The target was a BolA family transcriptional regulator from a Pelagibacteraceae bacterium: MNLDNIKILLQDISQFEILEIIDNSAKHKGHTGVENSSTMLTHVELRILNKNNLNKIDIHRTIHKKLDSVFKFGLHSLEIKISNR

The starting binder was an antibody Fv: VH: QVQLTESGPGLVAPSQSLSITCTVSGFSLTDYLMHWVRQPPGKGLEWLVVIFPDGDTLYNSALKSRLSISKDNSKSQVFLKMNSLQTDDTAMYYCARGISMDYWGQGTTLTVSS VL: DIELTQSPATLSVTPGDSVSLSCRASQSVGFMLHWYQQKSHESPRLLIKYMSTLDSGIPSRFSGSGSGTDFTLSINSVETEDFGMYFCQQRTLKSSTFGGGTKLEIK

In silico complex, binder last:
């Protein structure tokens, strides 16, 4: 599972704008020279522009409904940051 | 109730252009992306193009020079145009809704023949 | 472009048999793989979305599994209404493609 999968799942959103999709999976990896056999997308941050003044709860519900499948494939954390400008 | 209905000319001569329409009901074209997919007689499915809620488009690269998609959100209609038709463009043409194509129209047959 | 190869091309079975249909991608598509059924003279019908999620109203005898490049549609105890064509479909940011199909027919 990768960031492109997230982008595809969100492609039919028109009610608000996806500003940025951030992979935070490596945020706690500080090991220089450590080789892993695999790296999974586990932590994603979404930055949202609420251009239509929607209820924030409805934005969260929409995103979670569209991304329901990614939690089955190893996503541990989804952080949603909503701005109005 | 979600419905998709394709309509088109049926029979077209080679070198002419196709224009077909998908009319939808039960949902808004501002909420769903829409695909065109074709199926030649006795053959498999070929994806042609998608139009997104915001109007952006993505075309099958092999056919991009001949395809054009548009929509009218207020009329709930999606339009496919294809230029320079040849006999191997003979197929059933379907419209389908959504990333996972959860609803399909019943299709419209195009025959390209002199 | 990503190619999807479905096998076998034809699968002949008796009702009550359990079967598996294969779809292989030339590159990883993650879980962005869907399965469709098409009966004679009908439009395709979504069976399974996102590799393993049954669409609403699809019987539980259908299931999907796989990883990245290798995908399987399983039908547990085939019923007479299940005969027809089965297509896999992938989606990337740039394109979508269908597999060539597997025909499920009565033995």

The site was largely helical. It combined the target's hydrophobic I8, L9, V70 and F73 with polar residues such as N5, Q11 and K72, while loops contributed M1, D12 and S14. Residues are numbered sequentially along each chain, without an antibody numbering scheme. All structures and binding effects are model predictions, and experiments might show otherwise.

## Light-chain F31L

The first variant, light-chain F31L in CDR-L1, reduced predicted binding. The phenylalanine had rested against target M1, N5, L9, V70 and F73, whereas the leucine variant could not be placed reliably. This broad, mostly hydrophobic patch probably suited an aromatic ring better than a smaller side chain. The starting design remained the current lead.

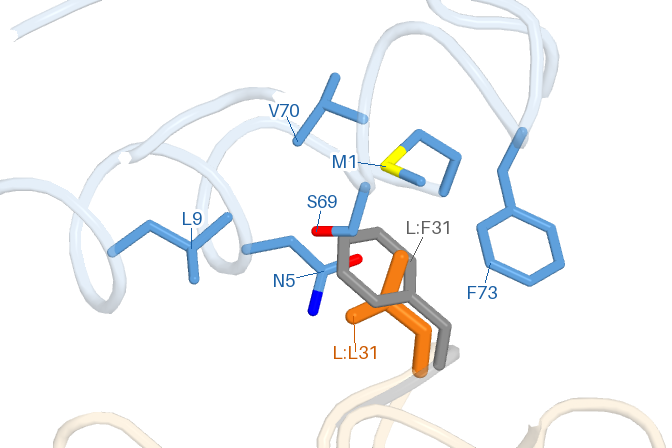
Light-chain F31L is shown with the old side chain in gray, the new one in orange, and target M1, N5, L9, S69, V70 and F73 in blue. Throughout, dashed lines are the polar contacts of just the one model drawn; only those that persist from model to model count as bonds in the text.

## Light-chain L93M

With light-chain L93M in CDR-L3, the antibody was predicted to bind worse, and the mutation was dropped. Leucine had packed against target D4, K7 and I8; methionine left the binding geometry uncertain. Both are hydrophobic, so leucine's branched shape or lower flexibility may have mattered.

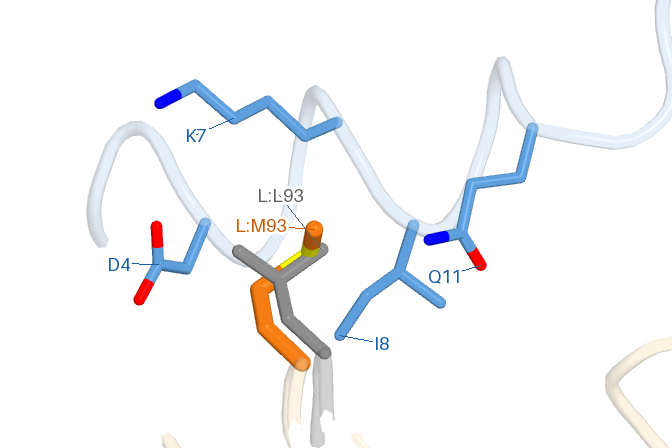
Light-chain L93M is shown beside target D4, K7, I8 and Q11.

## Heavy-chain T30V

Heavy-chain T30V in CDR-H1 left predicted binding essentially unchanged and was not kept. The hydrogen bond to target S14 came from the antibody backbone and survived, which may explain why the threonine hydroxyl was dispensable. Elsewhere, heavy-chain L33 gained packing against target D12, and light-chain M32 lost its packing against target L9.

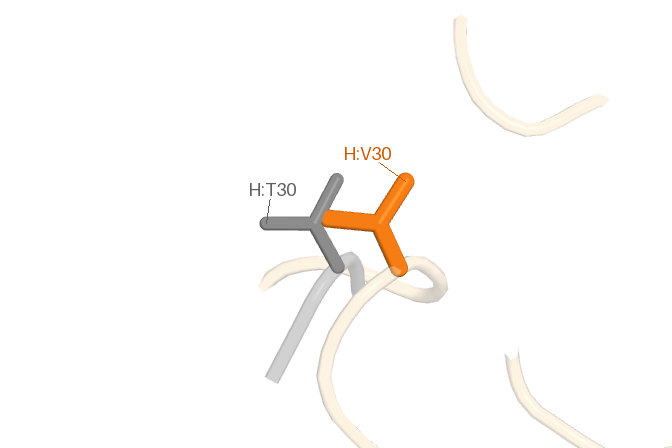
Heavy-chain T30V is shown with no target residue near enough to draw.

## Heavy-chain I99V

Heavy-chain I99V in CDR-H3 reduced predicted binding and was discarded. Isoleucine had lain against target I8 and L9, but valine yielded no dependable model of the complex. One carbon shorter, it may have reached that surface less well.

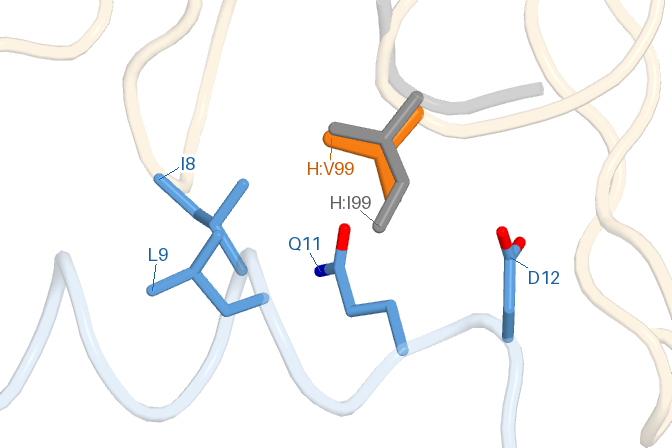
Heavy-chain I99V is shown with target I8, L9, Q11 and D12.

## Heavy-chain L33G

Heavy-chain L33G in CDR-H1 improved predicted binding, and this variant became the current lead. Leucine had only grazed target Q11 and D12, while glycine formed a backbone hydrogen bond to D12. Removing a bulky side chain that contributed little plausibly let the main chain approach this acidic residue.

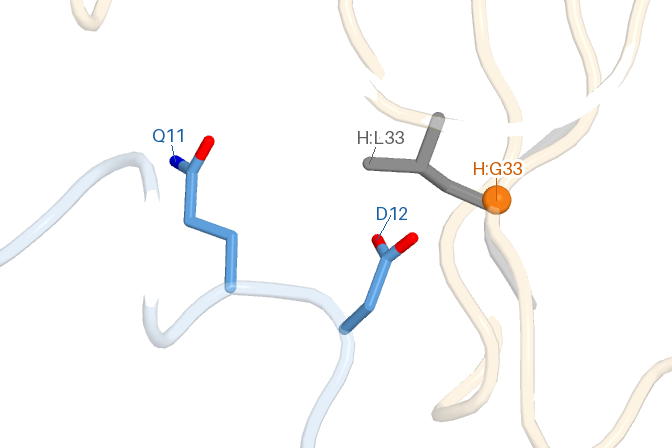
Heavy-chain L33G is shown next to target Q11 and D12.

## Heavy-chain I99Q

The heavy-chain I99Q variant was predicted to bind about as well as the current lead, so isoleucine stayed. Isoleucine now contacted target D12 as well as I8 and L9. Glutamine gave up L9 but still packed against I8 and D12, and it hydrogen-bonded to the I8 backbone and to D12. These polar interactions may have offset the lost hydrophobic contact.

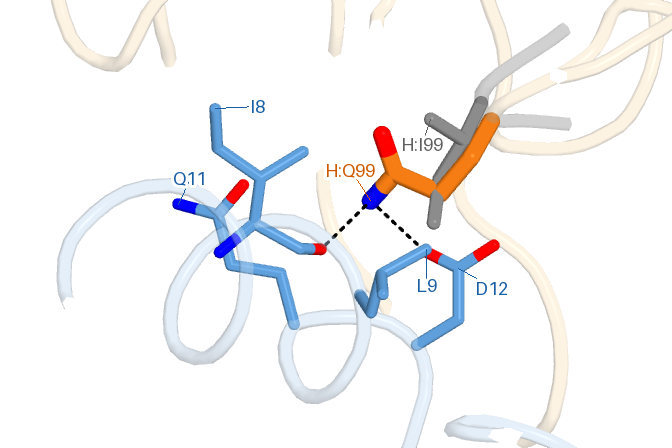
Heavy-chain I99Q is shown among target I8, L9, Q11 and D12.

## Heavy-chain M101L

Heavy-chain M101L in CDR-H3 improved predicted binding and was carried forward. Neither residue touched the target consistently, so the contacts did not explain the gain. An indirect effect on the loop's shape was one possibility.

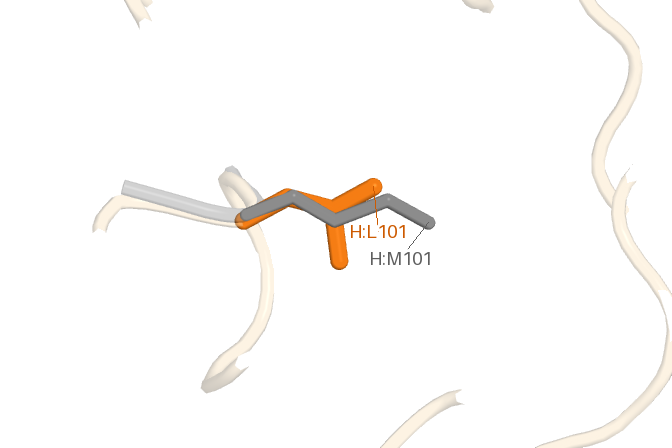
Heavy-chain M101L is shown without target residues, none being close enough to draw.

## Heavy-chain P53V/I99S with light-chain L93A

Combining heavy-chain P53V/I99S with light-chain L93A greatly reduced predicted binding, and the current lead stood. Heavy-chain P53, in CDR-H2, had packed against target D12, heavy-chain I99 against target I8, L9 and D12, and light-chain L93 against target D4, K7 and I8. The variant had no reliable placement. Shortening side chains around target I8 was a plausible cause, although no single mutation could be blamed.

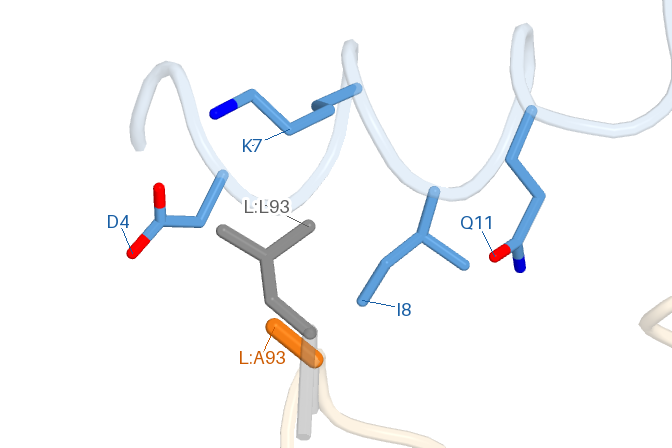
Light-chain L93A, one of this variant's mutations, is shown with target D4, K7, I8 and Q11.

## Heavy-chain I99T with light-chain S52P/L93I

The variant carrying heavy-chain I99T and light-chain S52P/L93I was predicted to bind much worse and was rejected. Its position on the target was uncertain. Heavy-chain I99 and light-chain L93 had both covered target I8, while light-chain S52, in CDR-L2, had merely brushed target F73. Altered packing or proline's constraint on the backbone could have contributed, but the effects were not separable.

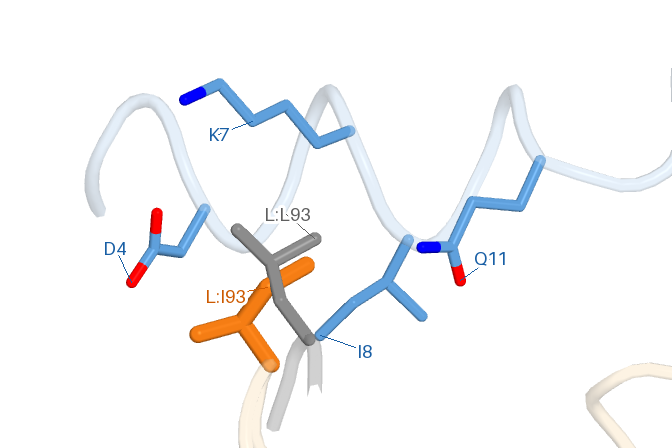
Light-chain L93I from this variant is shown beside target D4, K7, I8 and Q11.

## Light-chain R91K

Light-chain R91K in CDR-L3 reduced predicted binding, so arginine was retained. Lysine preserved the positive charge and the hydrogen bond to target Q11 but lost the packing against target I8, suggesting that arginine's larger surface mattered. The backbones of light-chain V29 and F31 also lost their hydrogen bonds to target N5, while that of heavy-chain D31 gained a bond to target K66.

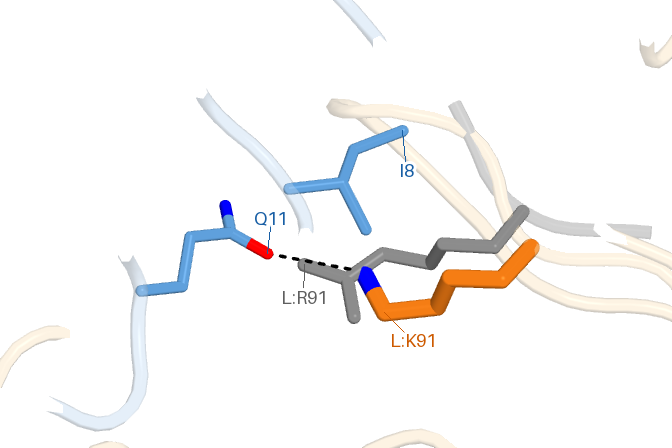
Light-chain R91K is shown with target I8 and Q11.

## Heavy-chain F52I/P53I with light-chain F31Q

When heavy-chain F52I/P53I was joined with light-chain F31Q, predicted binding was sharply reduced, and none of the mutations was kept. The heavy-chain pair had rested on target Q11 and D12. Light-chain F31 had covered the patch around target L9 and F73 and bonded through its backbone to target N5. No convincing bound arrangement emerged for the variant. Lost aromatic packing would agree with the F31L result, although the heavy-chain mutations may also have been costly.

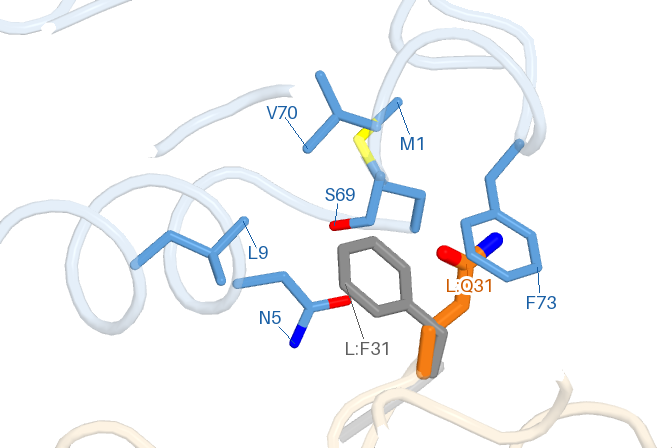
Light-chain F31Q is shown near target M1, N5, L9, S69, V70 and F73, with the variant superimposed on the earlier design's pose.

## Light-chain G30S

The light-chain G30S variant, altered in CDR-L1, was predicted to bind better and became the current lead. Glycine had scarcely reached target N5, whereas serine hydrogen-bonded to it and to the backbone of target M1. Meanwhile, light-chain V29 and F31 lost their backbone bonds to N5, and light-chain M32 no longer packed against target L9. The new hydroxyl, well suited to an asparagine partner, apparently more than compensated.

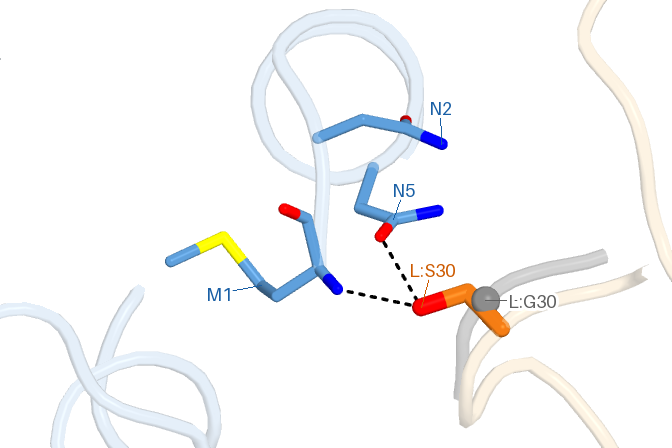
Light-chain G30S is shown beside target M1, N2 and N5.

## Light-chain S52N

Light-chain S52N left predicted binding about the same and was set aside. Asparagine, like serine, made only glancing contact with target F73, consistent with a position at the edge of the interface.

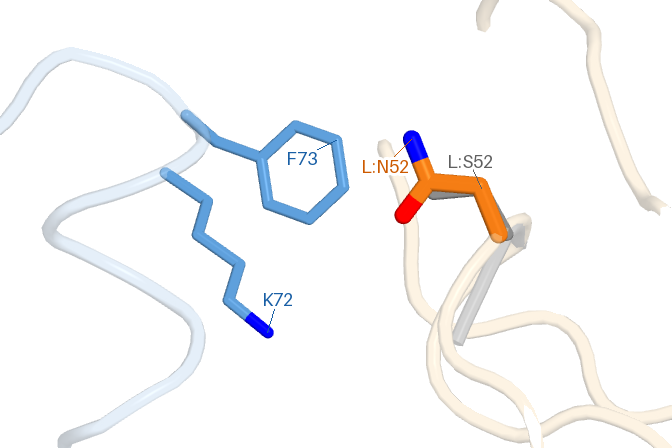
Light-chain S52N is shown near target K72 and F73.

## Heavy-chain M34V/D54S with light-chain S52N

Together, heavy-chain M34V/D54S and light-chain S52N improved predicted binding, and all three entered the current lead. Before and after mutation, heavy-chain position 34 had no persistent target contact, and position 54 only skimmed target S14. Light-chain N52 now hydrogen-bonded to target K72. The backbone of heavy-chain D31 gained a bond to target K66, while light-chain S30 lost its bond to target M1. Since S52N alone had been neutral, the gain probably required at least one heavy-chain mutation, perhaps acting through loop positioning.

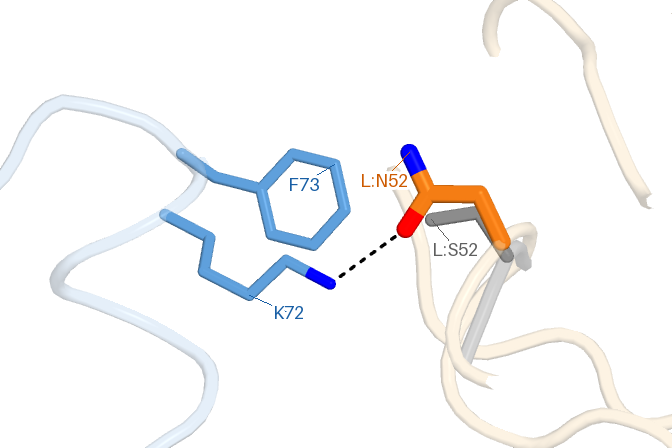
Light-chain S52N is shown in the combined variant with target K72 and F73.

## Light-chain N52H

With light-chain N52H, predicted binding was effectively unchanged, and asparagine stayed. Histidine exchanged the hydrogen bond to target K72 for packing against target K72 and F73. Either the interactions were of similar value or this position contributed little.

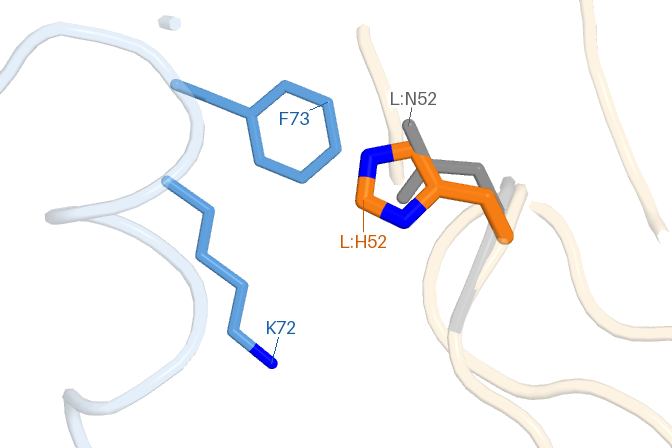
Light-chain N52H is shown next to target K72 and F73.

## Light-chain S30N

Light-chain S30N made no appreciable difference to predicted binding and was not adopted. Serine had hydrogen-bonded to target N5; asparagine instead bonded to the backbone of target M1 and packed against M1 and N5. Either small polar residue seemed able to engage this end of the target.

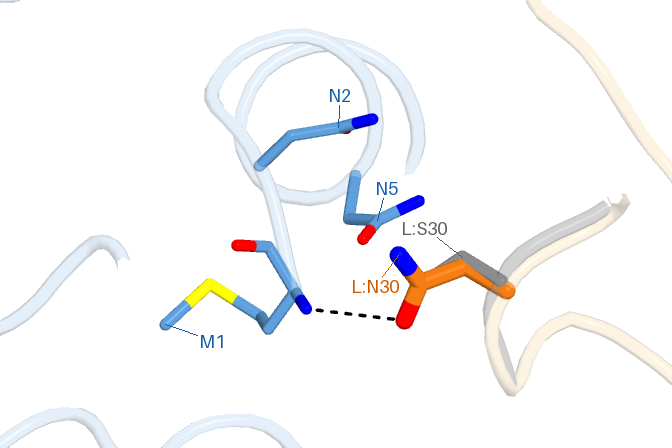
Light-chain S30N is shown with target M1, N2 and N5.

## The final design and the target's preferences

The best design carried heavy-chain L33G/M34V/D54S/M101L and light-chain G30S/S52N. It was predicted to bind much better than the starting antibody, with a confidently modelled interface.

Its sequence was: VH: QVQLTESGPGLVAPSQSLSITCTVSGFSLTDYGVHWVRQPPGKGLEWLVVIFPSGDTLYNSALKSRLSISKDNSKSQVFLKMNSLQTDDTAMYYCARGISLDYWGQGTTLTVSS VL: DIELTQSPATLSVTPGDSVSLSCRASQSVSFMLHWYQQKSHESPRLLIKYMNTLDSGIPSRFSGSGSGTDFTLSINSVETEDFGMYFCQQRTLKSSTFGGGTKLEIK

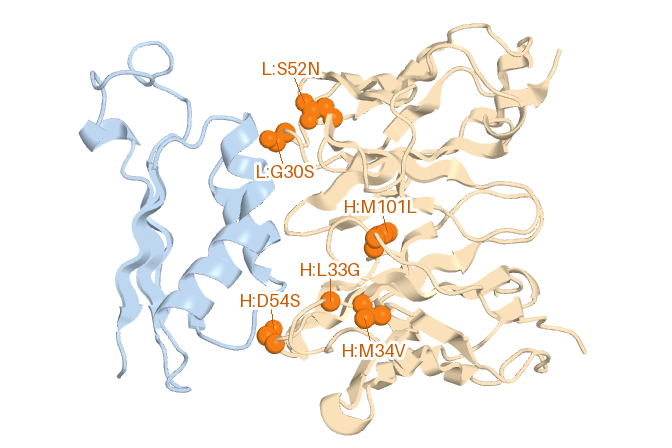
The final complex is shown with the target in pale blue, the binder in pale orange, and side chains that differ from the start as orange spheres.

The predictions favored close packing over the target's hydrophobic residues. That meant an aromatic ring at light-chain 31 against target M1, V70 and F73, and leucine at light-chain 93 and arginine at light-chain 91 around target I8, with the arginine also bonding to target Q11. Heavy-chain 99 appeared to need sufficient reach toward target I8, which isoleucine or glutamine supplied. Heavy-chain F52 and P53 and light-chain M32, Y50 and M51 added packing, but were never tested individually.

Around this core, the predictions favored hydrogen bonding, with glycine at heavy-chain 33 presenting its backbone to target D12 and a small polar residue at light-chain 30 facing target M1 and N5. Leucine was preferred to methionine at heavy-chain 101 despite lacking steady contact, while heavy-chain 30 and light-chain 52 tolerated the single mutations tried. The changes to avoid were those that shrank or reshaped the core side chains, singly or together: even conservative mutations such as heavy-chain I99V and light-chain F31L, R91K and L93M reduced predicted binding.